Client: How does an antibody grip a largely helical surface where charged side chains mingle with hydrophobic ones? The target is Regulator of G-protein signaling 3: MEMFSRQQKQLLLLSFANVPSFLHRPTPEEALKWGDSLEKLLLHKYGLAAFRAFLRTEFSEENLEFWLACEEFKKIKSQSKMVSKAKKIFAEYIAIQSCKEVNLDSYTREHTKENLQNITRSCFDLAQKRIYGLMEKDSYPRFLRSDLYLDIINQKKGSSPL

My starting Fv, numbered sequentially along each chain, is: VH: QVQLVQSGAEVKKPGASVKVSCKASGYTSDKLGVSWVRQAPGQGIEWMGWIRPYDGKTNYAQKVQGRVTMTTDRSTSTAYMDLRSLRSDDTAVYYCARKYYDESSDGDYYKDKLVWGQGTTVTVSS VL: DVVMTQSPLSLPVTLGQPASISCRSSQSLLYLGLITFLNWFQQRPGQSPRRLIYKASNRDSGVPDRFSGSGSGTDFTLKISRVEAEDVGFYYCMQSLERPLTFGGGTKVEIK

Predicted structure:
């Protein structure tokens, strides 16, 4: 009867919606530039996908997902959709014990909670900056030394680069 | 080299609690998570959950949600798994596992390694 | 939850002969076209699990080259090119794409 559950239907849709498998692979020269800054890494479509995959190996992908959600939020034109999205972002990433809670100090968390009373495009800016800094100091340096990144800049399985 | 040393075997009655420790020695990173799994006698391996030492964020498997608390003590490099309201089907060997990055090869490469504790046998019987 | 199905459950093998273990996941383990979150573990009698393979085909450090992993998407294989006496034990696949992390039911490798 129901050959496919709701979950199985989502799996079928996602099998063809796996966009990174269709991204143009970078040259080693392009990928080397990701070492200049986290900004350059995150602004490159393939670089972003690689970093996201790396963070998943460390169970810390929620930091990047939150940062991306904030970037998407700032592009919303409709006030009603912006309000709805802001509440979703807060509930998913900022609320204490949320399933994807990001690491924020208590001041930043309360400041963001207060911003929800008058939602603007900037309501997550402090939290977003905090999480960006966390990735820049922690995960990003490790990514640059991971076999994932080094395979991309060498275009093959790495021998010892020196 | 990194080693994970777990606390000794425990025998408990139904309804009791058990707290298993997992101490890291050698190189450690406070930022990488600790996973806990268990293996009942003659059975496969079941993931119980994970804790991030930096901020104590946890994810628990639904089967043990509400009965398990995972904590860390960063000053002693020790992770803890506290399982309450024990049942006979909680009888298992409990393992901690931790990722670390080994910098010893080539200088420019981190080698991803996964280290396991020796296991802690918990027996729940009346 | 992602279901991991292993076969066979028991695999008696003659020393020096190849062995092959299959694992199937209920969803694709390929993430963003870049990483396949499939791992293989060996558990010798009385010991902790040991990771053999990560990312479907990458051998962990110190793992003999007679062990190889292959596959993508939902179908994966662990091969031992020439079984040695020390290879006796249980083998598990594990997906690390989705939480909770889930293991296959295991395959017991034993010498005939």
């Amino acid at each position: 009867m129901e050959m496919f559950s709701r979950q199985q239907k989502q799996l079928l849709l996602l099998s063809f919606a796996n966009v990174p498998s269709f991204l143009h692979r970078p040259t080693p020269e392009e990928a080397l530039k990701w070492g200049d800054s986290l900004e350059k890494l995150l602004l490159h479509k393939y670089g972003l996908a690689a970093f996201r995959a790396f963070l998943r190996t460390e169970f810390s992908e929620e930091n990047l997902e939150f940062w991306l959600a904030c970037e998407e939020f700032k592009k919303i034109k409709s006030q009603s959709k912006m309000v709805s999205k802001a509440k979703k972002i807060f509930a998913e990433y900022i609320a204490i014990q949320s399933c994807k809670e990001v690491n924020l100090d208590s001041y930043t968390r309360e400041h963001t909670k207060e911003n929800l009373q008058n939602i603007t495009r900037s309501c997550f800016d402090l939290a977003q900056k905090r999480i960006y800094g966390l990735m820049e100091k922690d995960s990003y340096p490790r990514f640059l030394r991971s076999d994932l990144y080094l395979d991309i800049i060498n275009q093959k399985k790495g021998s010892s680069p020196l | 080299q990194v080693q994970l040393v777990q606390s000794g075997a425990e025998v408990k009655k139904p309804g009791a609690s058990v707290k298993v420790s997992c101490k890291a020695s050698g190189y450690t990173s406070d930022k990488l998570g600790v996973s806990w799994v268990r293996q009942a006698p003659g059975q496969g391996i079941e993931w119980m959950g994970w804790i991030r030492p930096y901020d104590g964020k946890t994810n628990y498997a639904q089967k043990v949600q509400g009965r398990v608390t995972m904590t860390t003590d960063r000053s002693t490099s020790t992770a803890y798994m506290d399982l309450r309201s024990l049942r006979s089907d909680d009888t298992a060997v409990y393992y901690c596992a931790r990722k670390y990055y080994d910098e010893s090869s080539d200088g420019d490469y981190y080698k991803d390694k996964l280290v396991w504790g020796q296991g802690t046998t918990v027996t729940v019987s009346s | 939850d992602v279901v991991m199905t292993q076969s066979p459950l028991s695999l008696p093998v003659t020393l020096g002969q190849p062995a092959s273990i299959s694992c199937r996941s209920s969803q694709s383990l390929l993430y963003l076209g870049l990483i396949t979150f499939l791992n293989w573990f060996q558990q010798r009698p009385g010991q902790s699990p040991r990771r053999l393979i990560y990312k479907a085909s990458n051998r962990d450090s110190g793992v003999p080259d007679r062990f190889s992993g292959s596959g993508s998407g939902t179908d994966f294989t662990l091969k031992i090119s020439r079984v040695e006496a020390e290879d006796v034990g249980f083998y598990y696949c594990m997906q690390s794409l989705e939480r909770p992390l889930t293991f296959g039911g295991g395959t017991k490798v034993e010498i005939k």

Consultant: It has to pair charges while covering nonpolar surface. Every structure and binding outcome here comes from prediction, not measurement. The best design so far serves as the template.

Client: What does heavy Y54F/D106N do?

Consultant: It is expected to enhance affinity and becomes the template. Without its hydroxyl, the CDR-H2 ring moves from target N103 to L134 and D138, plausibly suiting the nonpolar leucine. Position 106 makes no lasting contact either way, but neither replacement is tested alone.

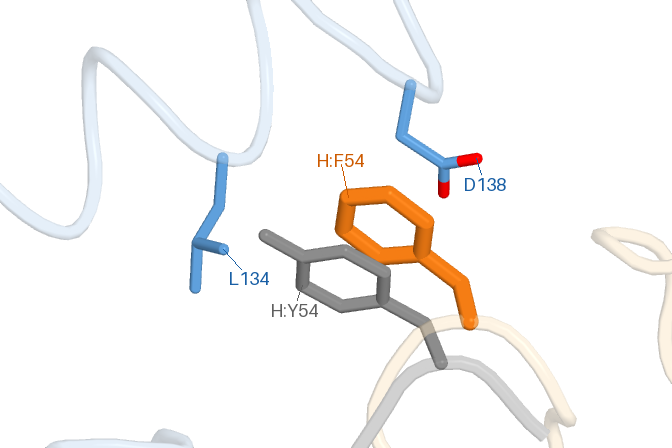
Heavy Y54F beside target L134 and D138, with the old side chain gray, the new orange and target residues blue. The close-ups each come from a single predicted structure, whose polar contacts are dashed; some don't hold up in repeat predictions, and the text doesn't count them.

Client: And light Y31S/L32I?

Consultant: That is expected to be a much weaker binder, with no reliable pose. In CDR-L1, Y31 lies against target R52, A53 and R56, and L32 against A49 and R52. Serine probably covers too little.

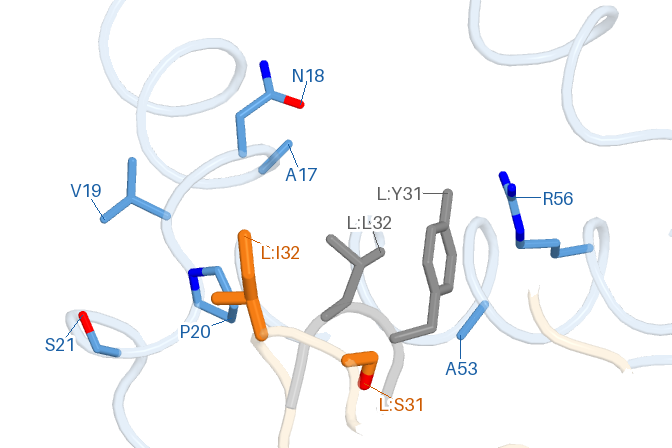
Light Y31S/L32I overlaid on the template's pose, near target A53 and R56.

Client: What about heavy E103D with light L101Y?

Consultant: The pair is predicted to be harmful. Heavy D103 gains a salt bridge to target R145, and tyrosine meets F59 as leucine does. However, heavy K57 loses its bridge to E62, and light-chain packing on A53 and R56 thins, perhaps outweighing the gain.

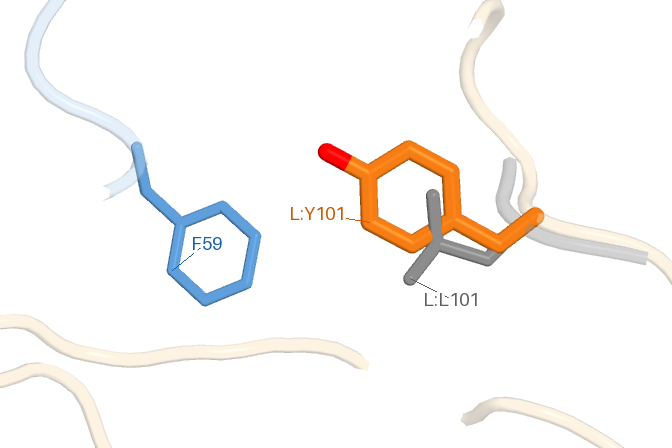
Light L101Y beside target F59.

Client: Heavy Y110S with light I35W?

Consultant: This is predicted to be harmless, without improving the template. Serine gives up packing on target R145 but hydrogen-bonds to its backbone. Tryptophan leaves A53 for A50, L148, D151 and I152. The pose shifts, and gains may offset losses.

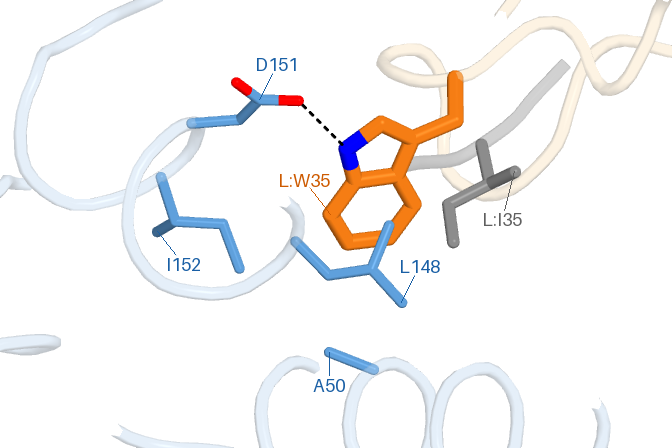
Light I35W among target A50, L148, D151 and I152.

Client: Suppose it is heavy Y110W with light F37Y?

Consultant: Those are expected to reduce affinity. Tryptophan adds target R142 to the R145 contact. Light Y37 hydrogen-bonds to the A53 backbone but leaves T57, while light L97 loses packing on R56 and light E98 its salt bridge there. The hydroxyl may disturb that cluster.

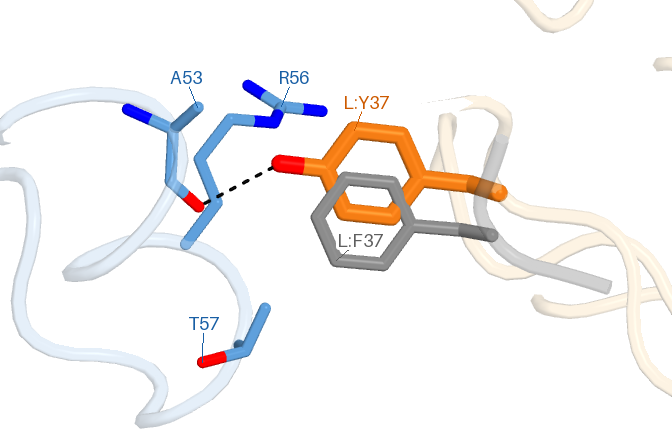
Light F37Y with target A53, R56 and T57.

Client: How does heavy Y101R with light G33S fare?

Consultant: It is predicted to be very harmful, and its placement is uncertain. Heavy Y101 rests on target R142, which could repel an arginine. Light G33 has no stable contact, though glycine may permit a necessary loop shape.

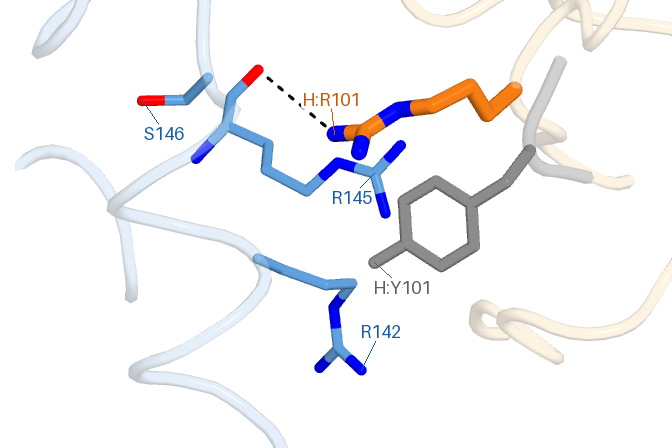
Heavy Y101R near target R142, R145 and S146.

Client: Light Y31Q/Y54N?

Consultant: It is expected to be a weaker binder. Glutamine only grazes target R56, where tyrosine spans R52, A53 and R56. At framework position 54, the shorter asparagine loses the hydrogen bond to D147. Either loss could matter.

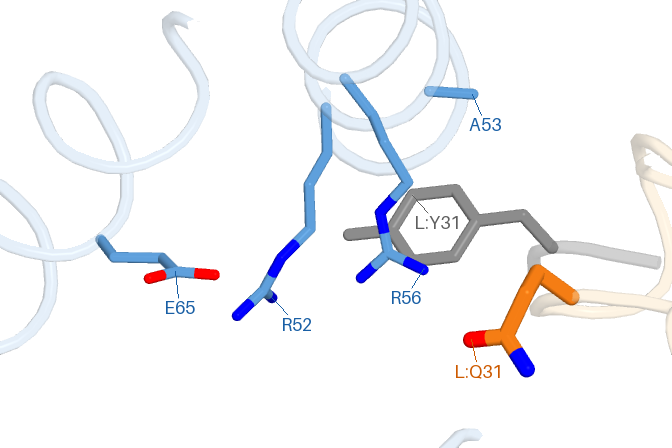
Light Y31Q near target R52, A53 and R56.

Client: What of heavy Y109L with light Y31F?

Consultant: They are expected to reduce affinity sharply, leaving no trustworthy pose. Heavy Y109 normally contacts target L150. Phenylalanine keeps the light-chain ring but lacks the hydroxyl that can bond to R52. I cannot separate the two effects.

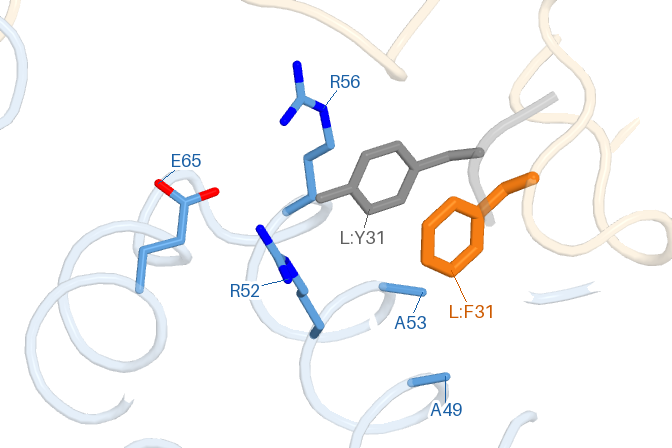
Light Y31F overlaid on the template's pose, near target R52, A53 and R56.

Client: And heavy K99R/Y109H, both in CDR-H3?

Consultant: This is expected to be a stronger binder, so it becomes the template. Lysine only brushes target T57, whereas arginine hydrogen-bonds to its backbone, perhaps through greater reach. Histidine preserves the L150 contact. The gain belongs to the pair, and comes despite light K55 losing its salt bridge to D147.

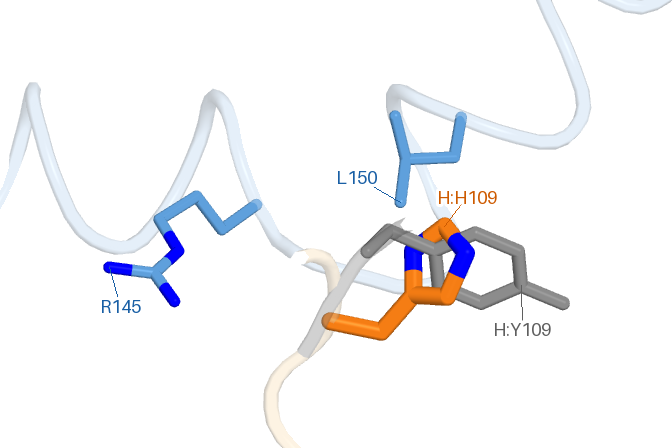
Heavy Y109H with target R145 and L150.

Client: Light L34A/F37L?

Consultant: That is predicted to be strongly harmful, with no dependable pose. Light L34 nestles against target P20, Y46, A49, A50 and A53, and F37 covers R56 and T57. Shrinking both probably leaves this surface poorly filled.

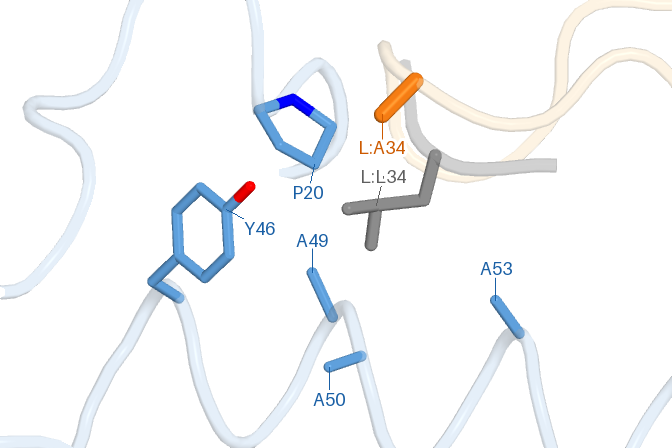
Light L34A overlaid on the template's pose, near target Y46, A49, A50 and A53.

Client: What happens with heavy K31Y/Y110L?

Consultant: Together they are predicted to be helpful and form the new template. In CDR-H1, lysine skims target D138 and R142, while tyrosine settles against R142, plausibly removing repulsion. Leucine loses a hydrogen bond to R145 but keeps the backbone pairing and covers both arginines, whose stems offer nonpolar surface.

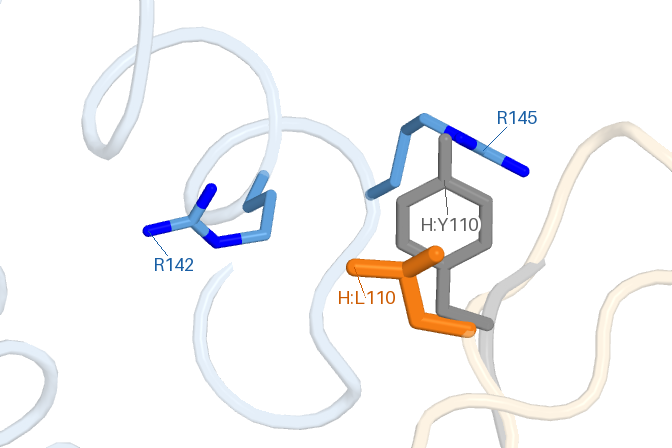
Heavy Y110L against target R142 and R145.

Client: Light Y31M/L34T?

Consultant: It is expected to be a far weaker binder, and the pose moves. Methionine keeps tyrosine's packing partners but loses the hydrogen bond to target R52. The smaller, polar threonine hardly reaches Y46 and leaves A49, A50 and A53, probably sacrificing hydrophobic burial.

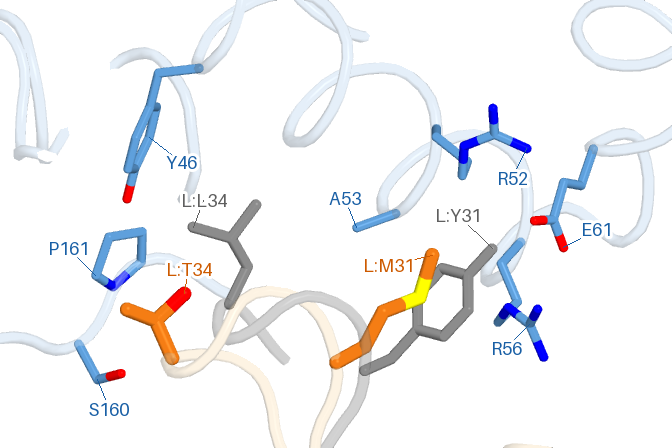
Light Y31M/L34T near target Y46, R52, A53 and R56.

Client: How about light L34K/S57G?

Consultant: These are expected to reduce affinity greatly, and the pose is unresolved. Lysine would bring charge to leucine's nonpolar patch around target Y46 and A50. That seems the likelier cause, since light S57 has no persistent contact.

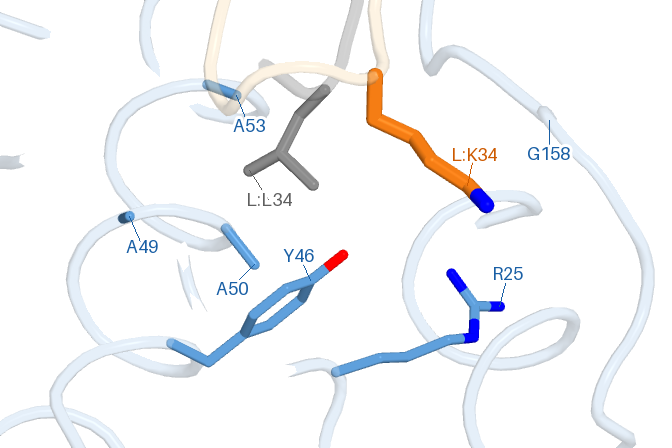
Light L34K near target Y46, A49, A50 and A53.

Client: Heavy Y101W with light S96D?

Consultant: The combination is predicted to be harmless, and the template stays. Tryptophan preserves the hydrogen bond to target E58 and contact with R142, adding packing on F54 and E58 without evident benefit. Light position 96 only skirts F59 either way.

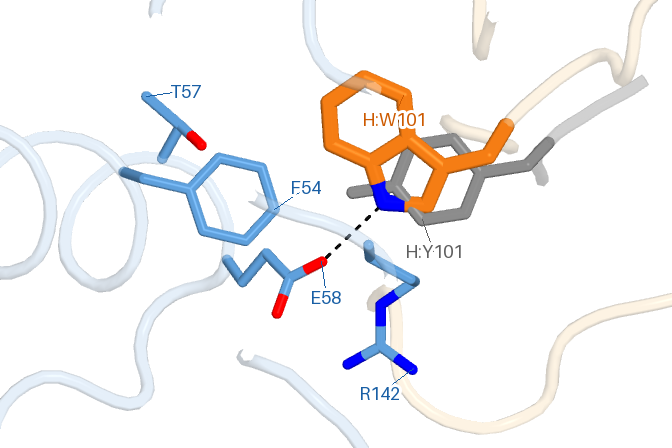
Heavy Y101W among target F54, T57, E58 and R142.

Client: And heavy D108R with light Y31W?

Consultant: That is expected to reduce affinity. Tryptophan keeps target A53 and R56 but loses both packing and hydrogen bonding with R52. Heavy position 108 remains marginal to R145 and L150, although a positive charge there may be unwelcome.

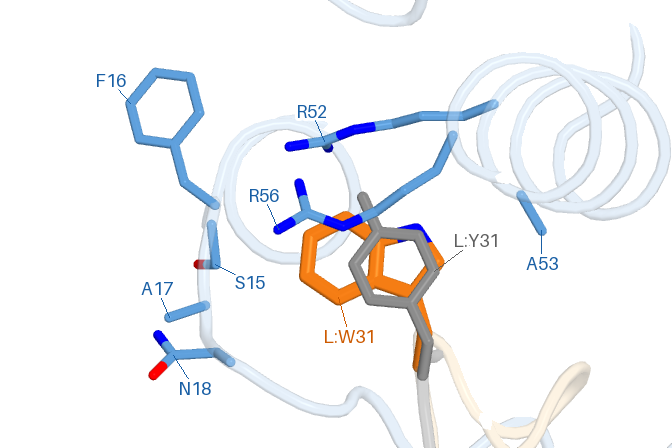
Light Y31W near target R52, A53 and R56.

Client: Heavy D108E with light R59S?

Consultant: Affinity is expected to stay about the same. Glutamate, like aspartate, scarcely meets target R145 and L150, and light position 59 has no regular contact before or after.

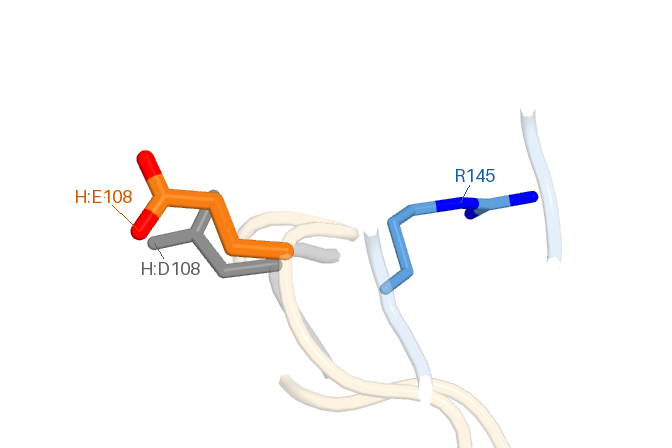
Heavy D108E near target R145.

Client: Which design is best overall?

Consultant: The one carrying heavy K31Y/Y54F/K99R/D106N/Y109H/Y110L with the original light chain. It has a confidently modelled interface and is expected to be a much stronger binder than the start: VH: QVQLVQSGAEVKKPGASVKVSCKASGYTSDYLGVSWVRQAPGQGIEWMGWIRPFDGKTNYAQKVQGRVTMTTDRSTSTAYMDLRSLRSDDTAVYYCARRYYDESSNGDHLKDKLVWGQGTTVTVSS VL: DVVMTQSPLSLPVTLGQPASISCRSSQSLLYLGLITFLNWFQQRPGQSPRRLIYKASNRDSGVPDRFSGSGSGTDFTLKISRVEAEDVGFYYCMQSLERPLTFGGGTKVEIK

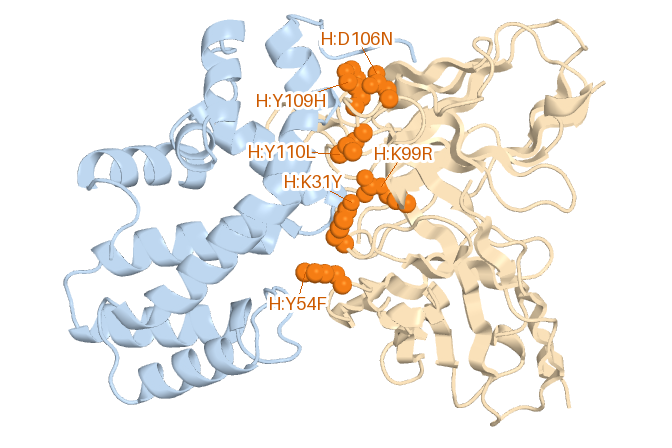
The final complex, target pale blue and binder pale orange, with changed side chains as orange spheres.

Client: So what does this target want?

Consultant: The predictions favor keeping light L34 on the nonpolar patch around target Y46 and A50, light F37 on R56 and T57, and light Y31, whose ring covers the helix while its hydroxyl bonds to R52. Light E98 pairs with target R56 and heavy K57 with E62, while heavy W50 and light L101 cover F59.

On the heavy chain, they favor uncharged Y31 and L110 against the target's R142 and R145 patch, a hydrogen-bonding aromatic at 101 for E58, F54 against L134, R99 reaching the T57 backbone, and H109 on L150. They argue against small, polar or charged residues at light 34, replacing light Y31 or F37, and adding positive charge near the target's arginines. Since replacements come in pairs, each single-position preference remains an inference.